Designing a minibinder against a Clostridium DUF1492 protein

How does a small protein hold a helical surface where leucines, isoleucines and tyrosines lie among charged and polar side chains? It has to cover the greasy parts while leaving nearby charges either a partner or access to water. That is the problem posed by this site on a DUF1492 domain-containing protein from Clostridium.

The target sequence, possibly one domain of the protein: MDYVKEAENYLRSYNDLTSSVDNLKREISEINAELACIKNTDYSGMPHGSGSRLPDDILVNKLYRKQKAIEELKKTSRAINRIDYVLKKLSEGEGNEKHEKVLRLFYIEGARGQALEEALECSERHCYRLKGIAIRRLAVQLFGIKGLGE

The starting binder, 93 residues long: SSKIEKIVKKMTKKGQKIARDILENPEKMTFAKLLKDAKYFNEDDIKLLFKLGKQTEKAGLGRITKLIFALFNLAAMVNGLDAELYQEDDDDQ

Computed backbone of the complex, before any changes:
Amino acid sequence: MDYVKEAENYLRSYNDLTSSVDNLKREISEINAELACIKNTDYSGMPHGSGSRLPDDILVNKLYRKQKAIEELKKTSRAINRIDYVLKKLSEGEGNEKHEKVLRLFYIEGARGQALEEALECSERHCYRLKGIAIRRLAVQLFGIKGLGE
Amino acid sequence: SSKIEKIVKKMTKKGQKIARDILENPEKMTFAKLLKDAKYFNEDDIKLLFKLGKQTEKAGLGRITKLIFALFNLAAMVNGLDAELYQEDDDDQ
Repeated sequence: MDYVKEAENYLRSYNDLTSSVDNLKREISEINAELACIKNTDYSGMPHGSGSRLPDDILVNKLYRKQKAIEELKKTSRAINRIDYVLKKLSEGEGNEKHEKVLRLFYIEGARGQALEEALECSERHCYRLKGIAIRRLAVQLFGIKGLGE
Repeated sequence: SSKIEKIVKKMTKKGQKIARDILENPEKMTFAKLLKDAKYFNEDDIKLLFKLGKQTEKAGLGRITKLIFALFNLAAMVNGLDAELYQEDDDDQ
């Protein structure tokens, strides 16, 4: 039963992951813009005090931070792609056609009641039956996949 | 150390000299020096700089790693290249 809760949490994290991607892209873009201004500056005559590592350390740290942001962006994007891949796989096969859609509507978009019924073209009872089946299938796919490679 | 030297040996002659200077004298490196040196890294050297950064990170060489990644990003920027395109996912994680 914990595996169903973990599968729900997995889907609920989707929006936070996409927001993180947007924030990381913005951070990288801001660093790129700052460095483009610096690239056009002549640093050969720039004054430095004794032990003036502070300006150099700041700039070196920004370049390093950019690298770490790019690495985190790649990791986060791969996590999103895994969610998308797993959800796509759920709708493969006869009788499964609406399983991805119900999980996206319910857990990612937050659709409830009439909005959910209209999007799925199903009665309320059938929508919740689909959701119950789909989330249990997702839980097996997530945790069975991980456990089977041991 | 052996893996680090293998990566450095694949660089151009100028790239090797600059990379070895960072490895041997990290305390002498400044932003101005890295920016000036960045222009000597061609596209293949830029790919090797990323690998060098990852390898020095794996070896726990904190300041050297920071300098190598800074140089990597400067070299891509100076050459008008997108640094994201030269970061290969390799088996080292």

All structures and binding effects here are computed predictions, and none is an experimental finding. Each design is made from the running best, initially the starting binder, and compared with it. Edited positions are always the binder's.

What happens with E to N at position 57 and A to L at position 70? Binder E57 forms a salt bridge with target K68 but lies near the like-charged target E71, while A70 rests against target L63. The design is far inferior by the score. It yields no reliable pose, so new contacts are unknown. Leucine may crowd a tight spot, and asparagine cannot keep the salt bridge.

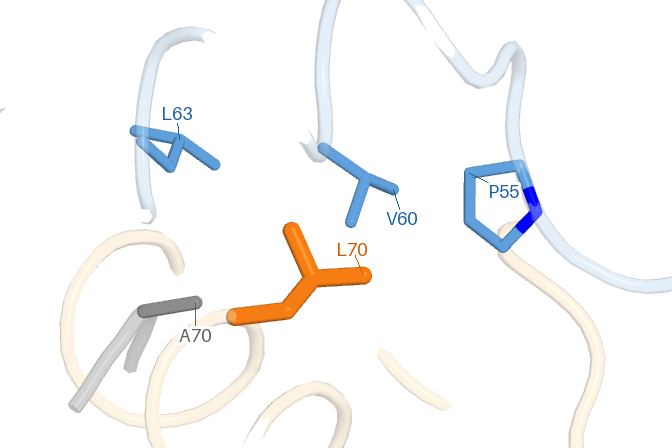
A to L at position 70 beside target P55, V60 and L63, with the old side chain gray, the new one orange and target residues blue. Dashes in these pictures mark polar contacts in a single prediction; only those that persist from model to model count as bonds in the text.

How about F to Y at position 31 with K to Q at position 66? Binder F31 nestles among target I38, Y43, D56, L59 and L63, and binder K66 hydrogen-bonds to target N61 and lies against Y64. By the score, this pair is inferior. The tyrosine loses target Y43, and the glutamine loses the bond to N61. A hydroxyl may be unwelcome in the largely greasy patch around position 31.

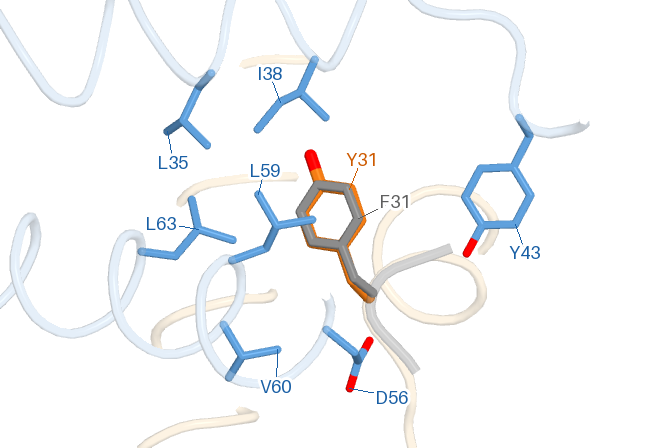
F to Y at position 31 among target I38, Y43, D56, L59 and L63.

What comes of F to W at position 50 and E to S at position 84? Binder F50 leans on target Q67, and E84, in a loop, on target I70. The result is inferior by the score. The model cannot place this binder with confidence, leaving the extra ring bulk and the shortened loop side chain both as suspects.

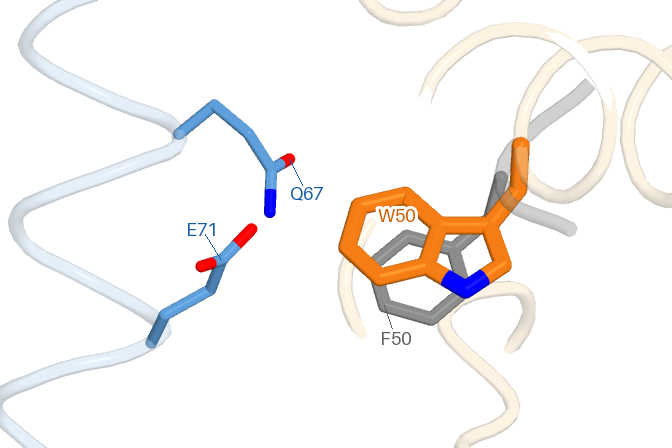
F to W at position 50 near target Q67 and E71.

How does the binder respond to F to H at position 31 and K to E at position 66? These are again the ring in the greasy patch and the lysine that meets target N61 and Y64. The score marks the design far inferior, and no dependable pose emerges. Histidine is smaller and more polar than phenylalanine, and the new glutamate could be repelled by the nearby target D57.

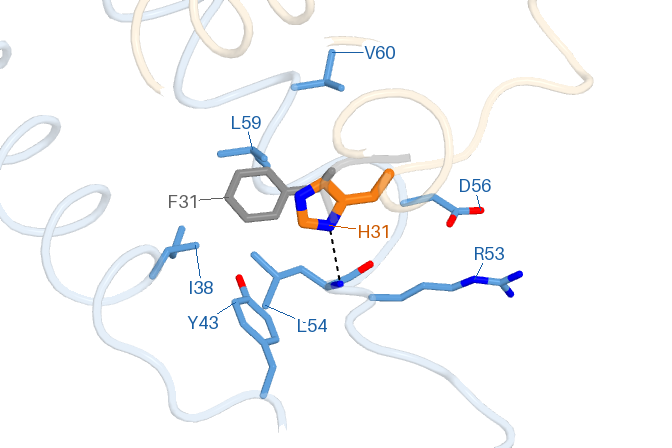
F to H at position 31 near target I38, Y43, D56, L59 and V60.

And F to H at position 31 with V to A at position 78? Alongside the broad contacts of binder F31, V78 only grazes target K39. This design is inferior by the score, again with an uncertain pose. The shared histidine suggests that a polar ring suits position 31 poorly, though it is never tested alone.

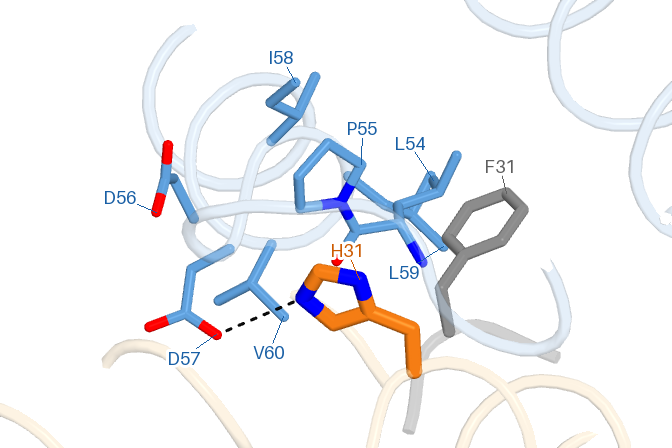
F to H at position 31 near target D56, L59 and V60.

What follows from Q to E at position 87 and E to L at position 88? Binder Q87 hydrogen-bonds to target Q67, touches I70 and makes a backbone hydrogen bond with K74, while E88 has no lasting contact. The design is superior by the score and becomes the running best, carrying both edits forward. Binder E87 now forms a salt bridge with target K74, and binder Y86 adds a backbone hydrogen bond to it. The contacts from binder F50 to target Q67 and binder D89 to target R78 fade. Better loop seating around the lysine is a plausible reason, though L88, despite finding no steady partner, may contribute.

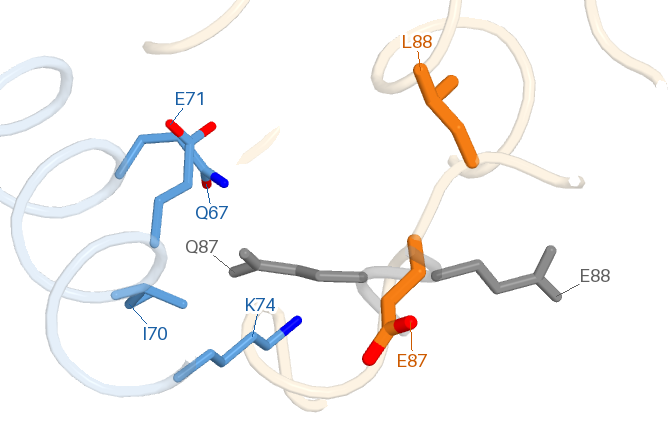
Q to E at position 87 and E to L at position 88, with target Q67, I70, E71 and K74.

Where do L to V at position 35 and F to W at position 50 lead? Binder L35 packs against target Y43, and F50 now just brushes target Q67. They give a design inferior by the score. Valine seems too short to reach the tyrosine, and tryptophan adds no real contact. The loop also loses its bonds to target K74.

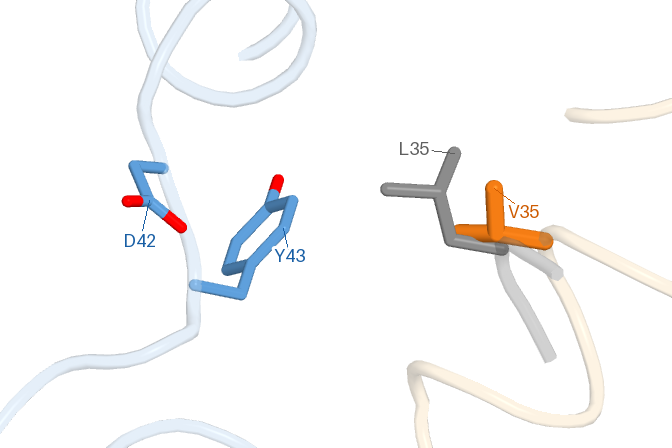
L to V at position 35 beside target D42 and Y43.

What is the effect of R to A at position 63 and A to L at position 70? Binder R63 pairs with target D57, and A70 sits against target V60 and L63. By the score the design is far inferior, and its pose is unreliable. Alanine gives up a salt bridge, but this second large setback with leucine at position 70 suggests there is little room there.

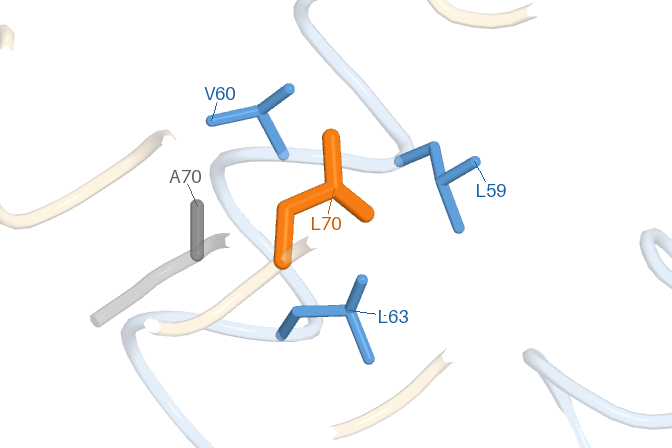
A to L at position 70 facing target L59, V60 and L63.

What about K to P at position 66 and E to K at position 87? The old lysine meets target N61 and Y64, and the old glutamate pairs with target K74. The score is about level, and the running best stays. Proline keeps only the contact with target Y64, and the new lysine finds no partner. Fresh contacts may compensate, from binder E57 and T65 to target Y64 and from binder L85 to target I70. Neither the N61 bond nor the K74 salt bridge appears indispensable.

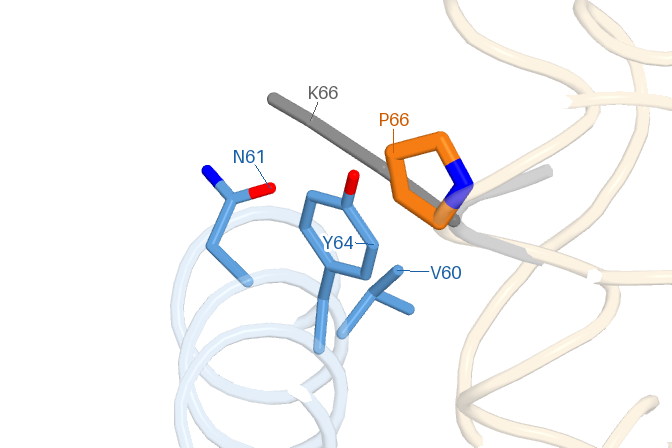
K to P at position 66 near target V60, N61 and Y64.

How do T to I at position 30 and L to E at position 74 fare? Binder T30 touches target D56, and binder L74 covers target L63. The pair proves inferior by the score. The pose shifts, isoleucine only skims target R53 and D56, and the glutamate bridges to target K39. That new charge pair probably does not repay the lost hydrophobic cover.

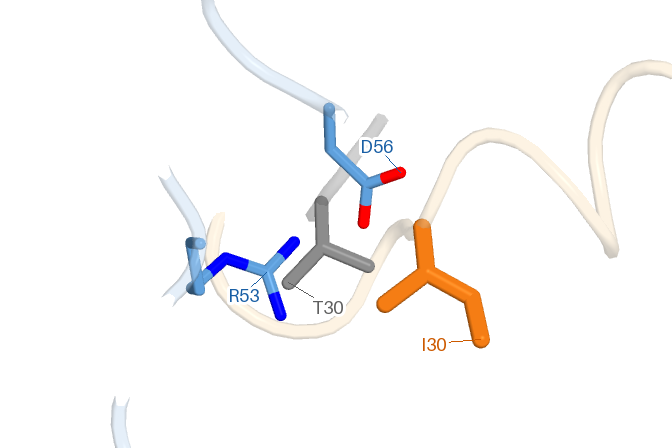
T to I at position 30 beside target R53 and D56.

What happens with L to A at position 34 and E to A at position 84? Binder L34 lightly touches target V60, while E84 lies on target I70 and makes a backbone hydrogen bond with K74. The design is roughly equal by the score and is not kept. Neither alanine holds a contact, and the salt bridge from binder E87 goes. However, binder Y86 settles onto target I70 and L88 takes up a backbone bond to target K74, so loop residues seem able to substitute for one another.

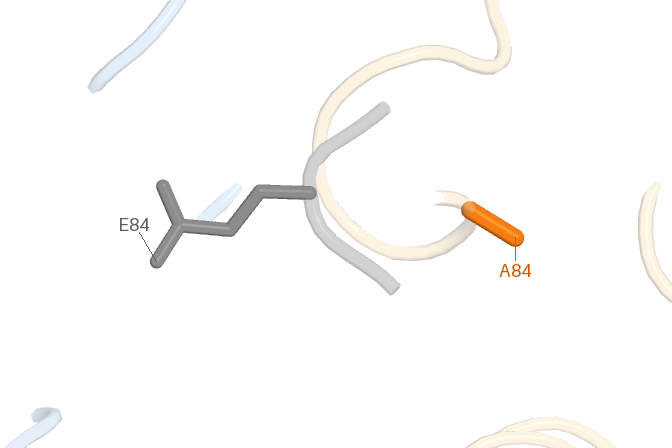
E to A at position 84, with the old binder laid onto the new pose and no target residue close enough to draw.

What comes of F to L at position 31 and Y to W at position 86? Binder F31 contacts target I38, D56, L59 and L63, and Y86 makes a backbone bond with target K74. This design scores as far inferior. Leucine gains a backbone bond to target D56 but misses L63. Tryptophan spreads over target I70, L73 and K74, while binder E84 and E87 lose their bonds to that lysine. A less well filled patch or a disturbed loop could be responsible.

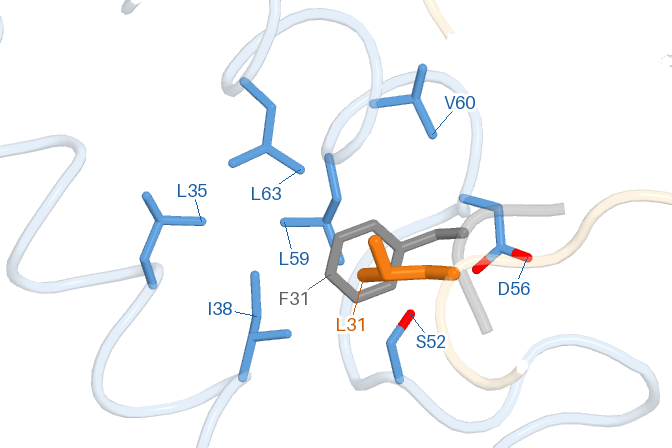
F to L at position 31 among target I38, D56, L59, V60 and L63.

How about A to I at position 32 with M to Q at position 77? Binder A32 touches target M46, and M77 lies across target L35 and K39. The outcome is inferior by the score. Isoleucine meets target Y43 instead, and glutamine makes only faint contact with methionine's partners, perhaps because an amide suits that greasy surface less well.

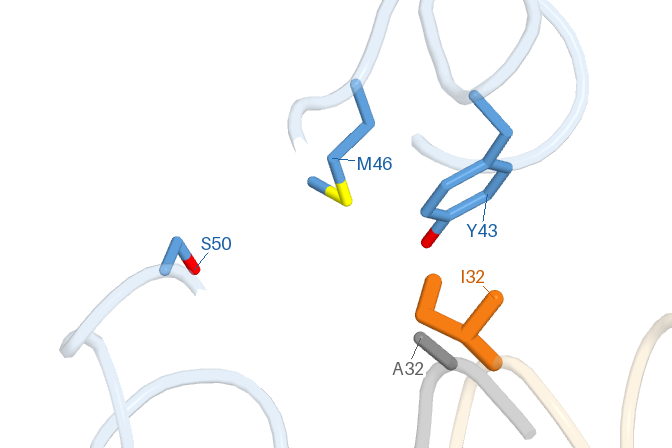
A to I at position 32 near target Y43, M46 and S50.

And A to I at position 32 with A to G at position 83? Binder A32 starts against target M46, while A83 just reaches target I70. By the score, this too is inferior. Isoleucine grazes target M46 and D56, glycine has no steady contact, and binder E84 and E87 release target K74. Glycine may loosen the loop, though the recurring isoleucine is also suspect.

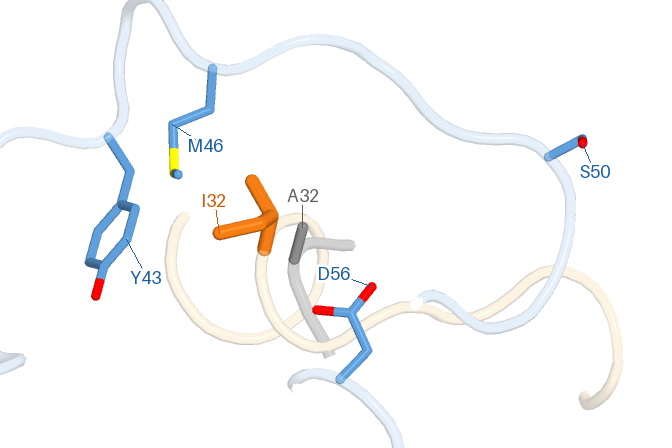
A to I at position 32 near target Y43, M46, S50 and D56.

What follows from K to H at position 66 and Y to P at position 86? Binder K66 engages target N61 and Y64, and Y86 bonds through the backbone to target K74. The design comes out far inferior by the score. The pose moves, histidine keeps only target Y64, and both the proline and binder E84 lose their contacts. Proline restricts the backbone and has no amide hydrogen to donate, which may unseat the loop.

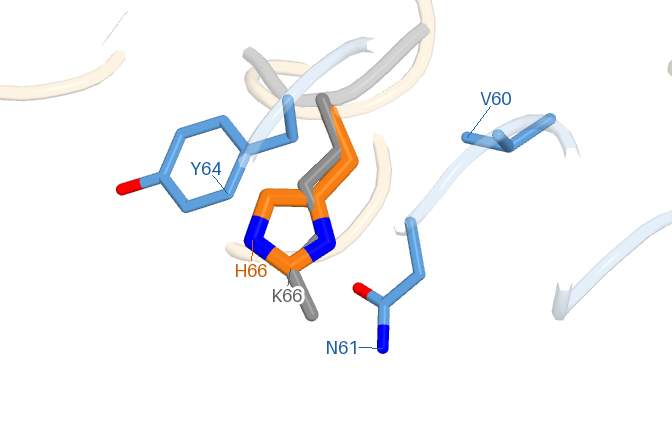
K to H at position 66 near target V60, N61 and Y64.

Where do K to L at position 66 and M to T at position 77 lead? The lysine meets target N61 and Y64, and the methionine covers target L35 and K39. The score finds this design inferior. Leucine packs against target V60 and Y64 without the hydrogen bond, and threonine scarcely reaches target K39. Since proline at position 66 also drops that bond in a level design, lost packing at position 77 may matter more.

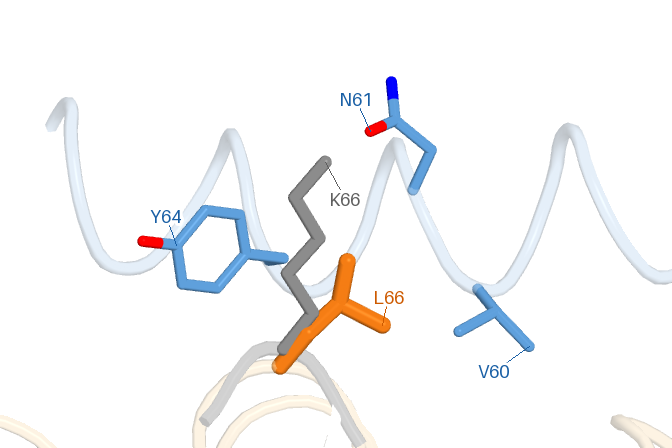
K to L at position 66 near target V60, N61 and Y64.

What is the effect of K to H at position 66 and N to H at position 73? Binder K66 contacts target N61 and Y64, and N73 hydrogen-bonds to target Q67. The design is superior by the score and becomes the running best. Binder H66 keeps both contacts, and H73 keeps its bond while adding packing against target K66 and Q67. Binder E57 gains a hydrogen bond to target Y64, though F31 slips off target L63. Histidine offers a flat face and hydrogen bonding together, which may explain the gain, but neither edit is isolated. Its presence here also points toward proline at position 86 as the cause of the earlier setback.

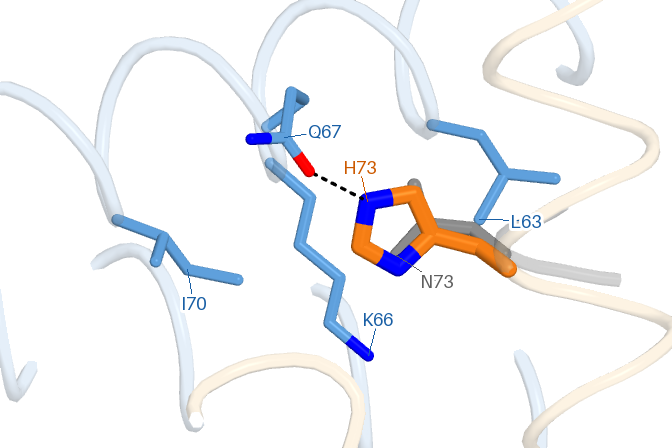
N to H at position 73 among target L63, K66, Q67 and I70.

This design is the overall best, far superior to the start by the score, with a confidently predicted interface. It carries H66, H73, E87 and L88.

Its sequence: SSKIEKIVKKMTKKGQKIARDILENPEKMTFAKLLKDAKYFNEDDIKLLFKLGKQTEKAGLGRITHLIFALFHLAAMVNGLDAELYELDDDDQ

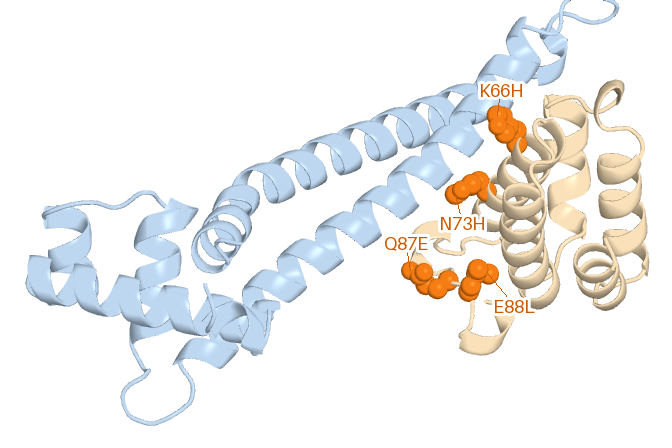
The final complex, with the target pale blue, the binder pale orange and side chains that differ from the start as orange spheres.

What, then, does this target want from a binder? The predictions favor hydrophobic cover over target L59, V60 and L63, supplied by phenylalanine at binder position 31, a small alanine at 70 and leucines at 67 and 74. Binder F69 lies against target Y64 and Q67, and the favored design flanks it with histidines at 66 and 73 that both pack and hydrogen-bond. Around these, binder R63, E57 and K54 pair with target D57, K68 and E71 respectively. Binder loop positions 84 to 87 hold target I70 and K74, helped by a glutamate at 87, although the exact contacts can vary.

Because the edits come in pairs, the cautions are inferences. The predictions disfavor replacing binder F31, adding bulk at 32, 50 or 70, putting charge at 74, swapping M77 for a polar residue, and placing tryptophan or proline at 86.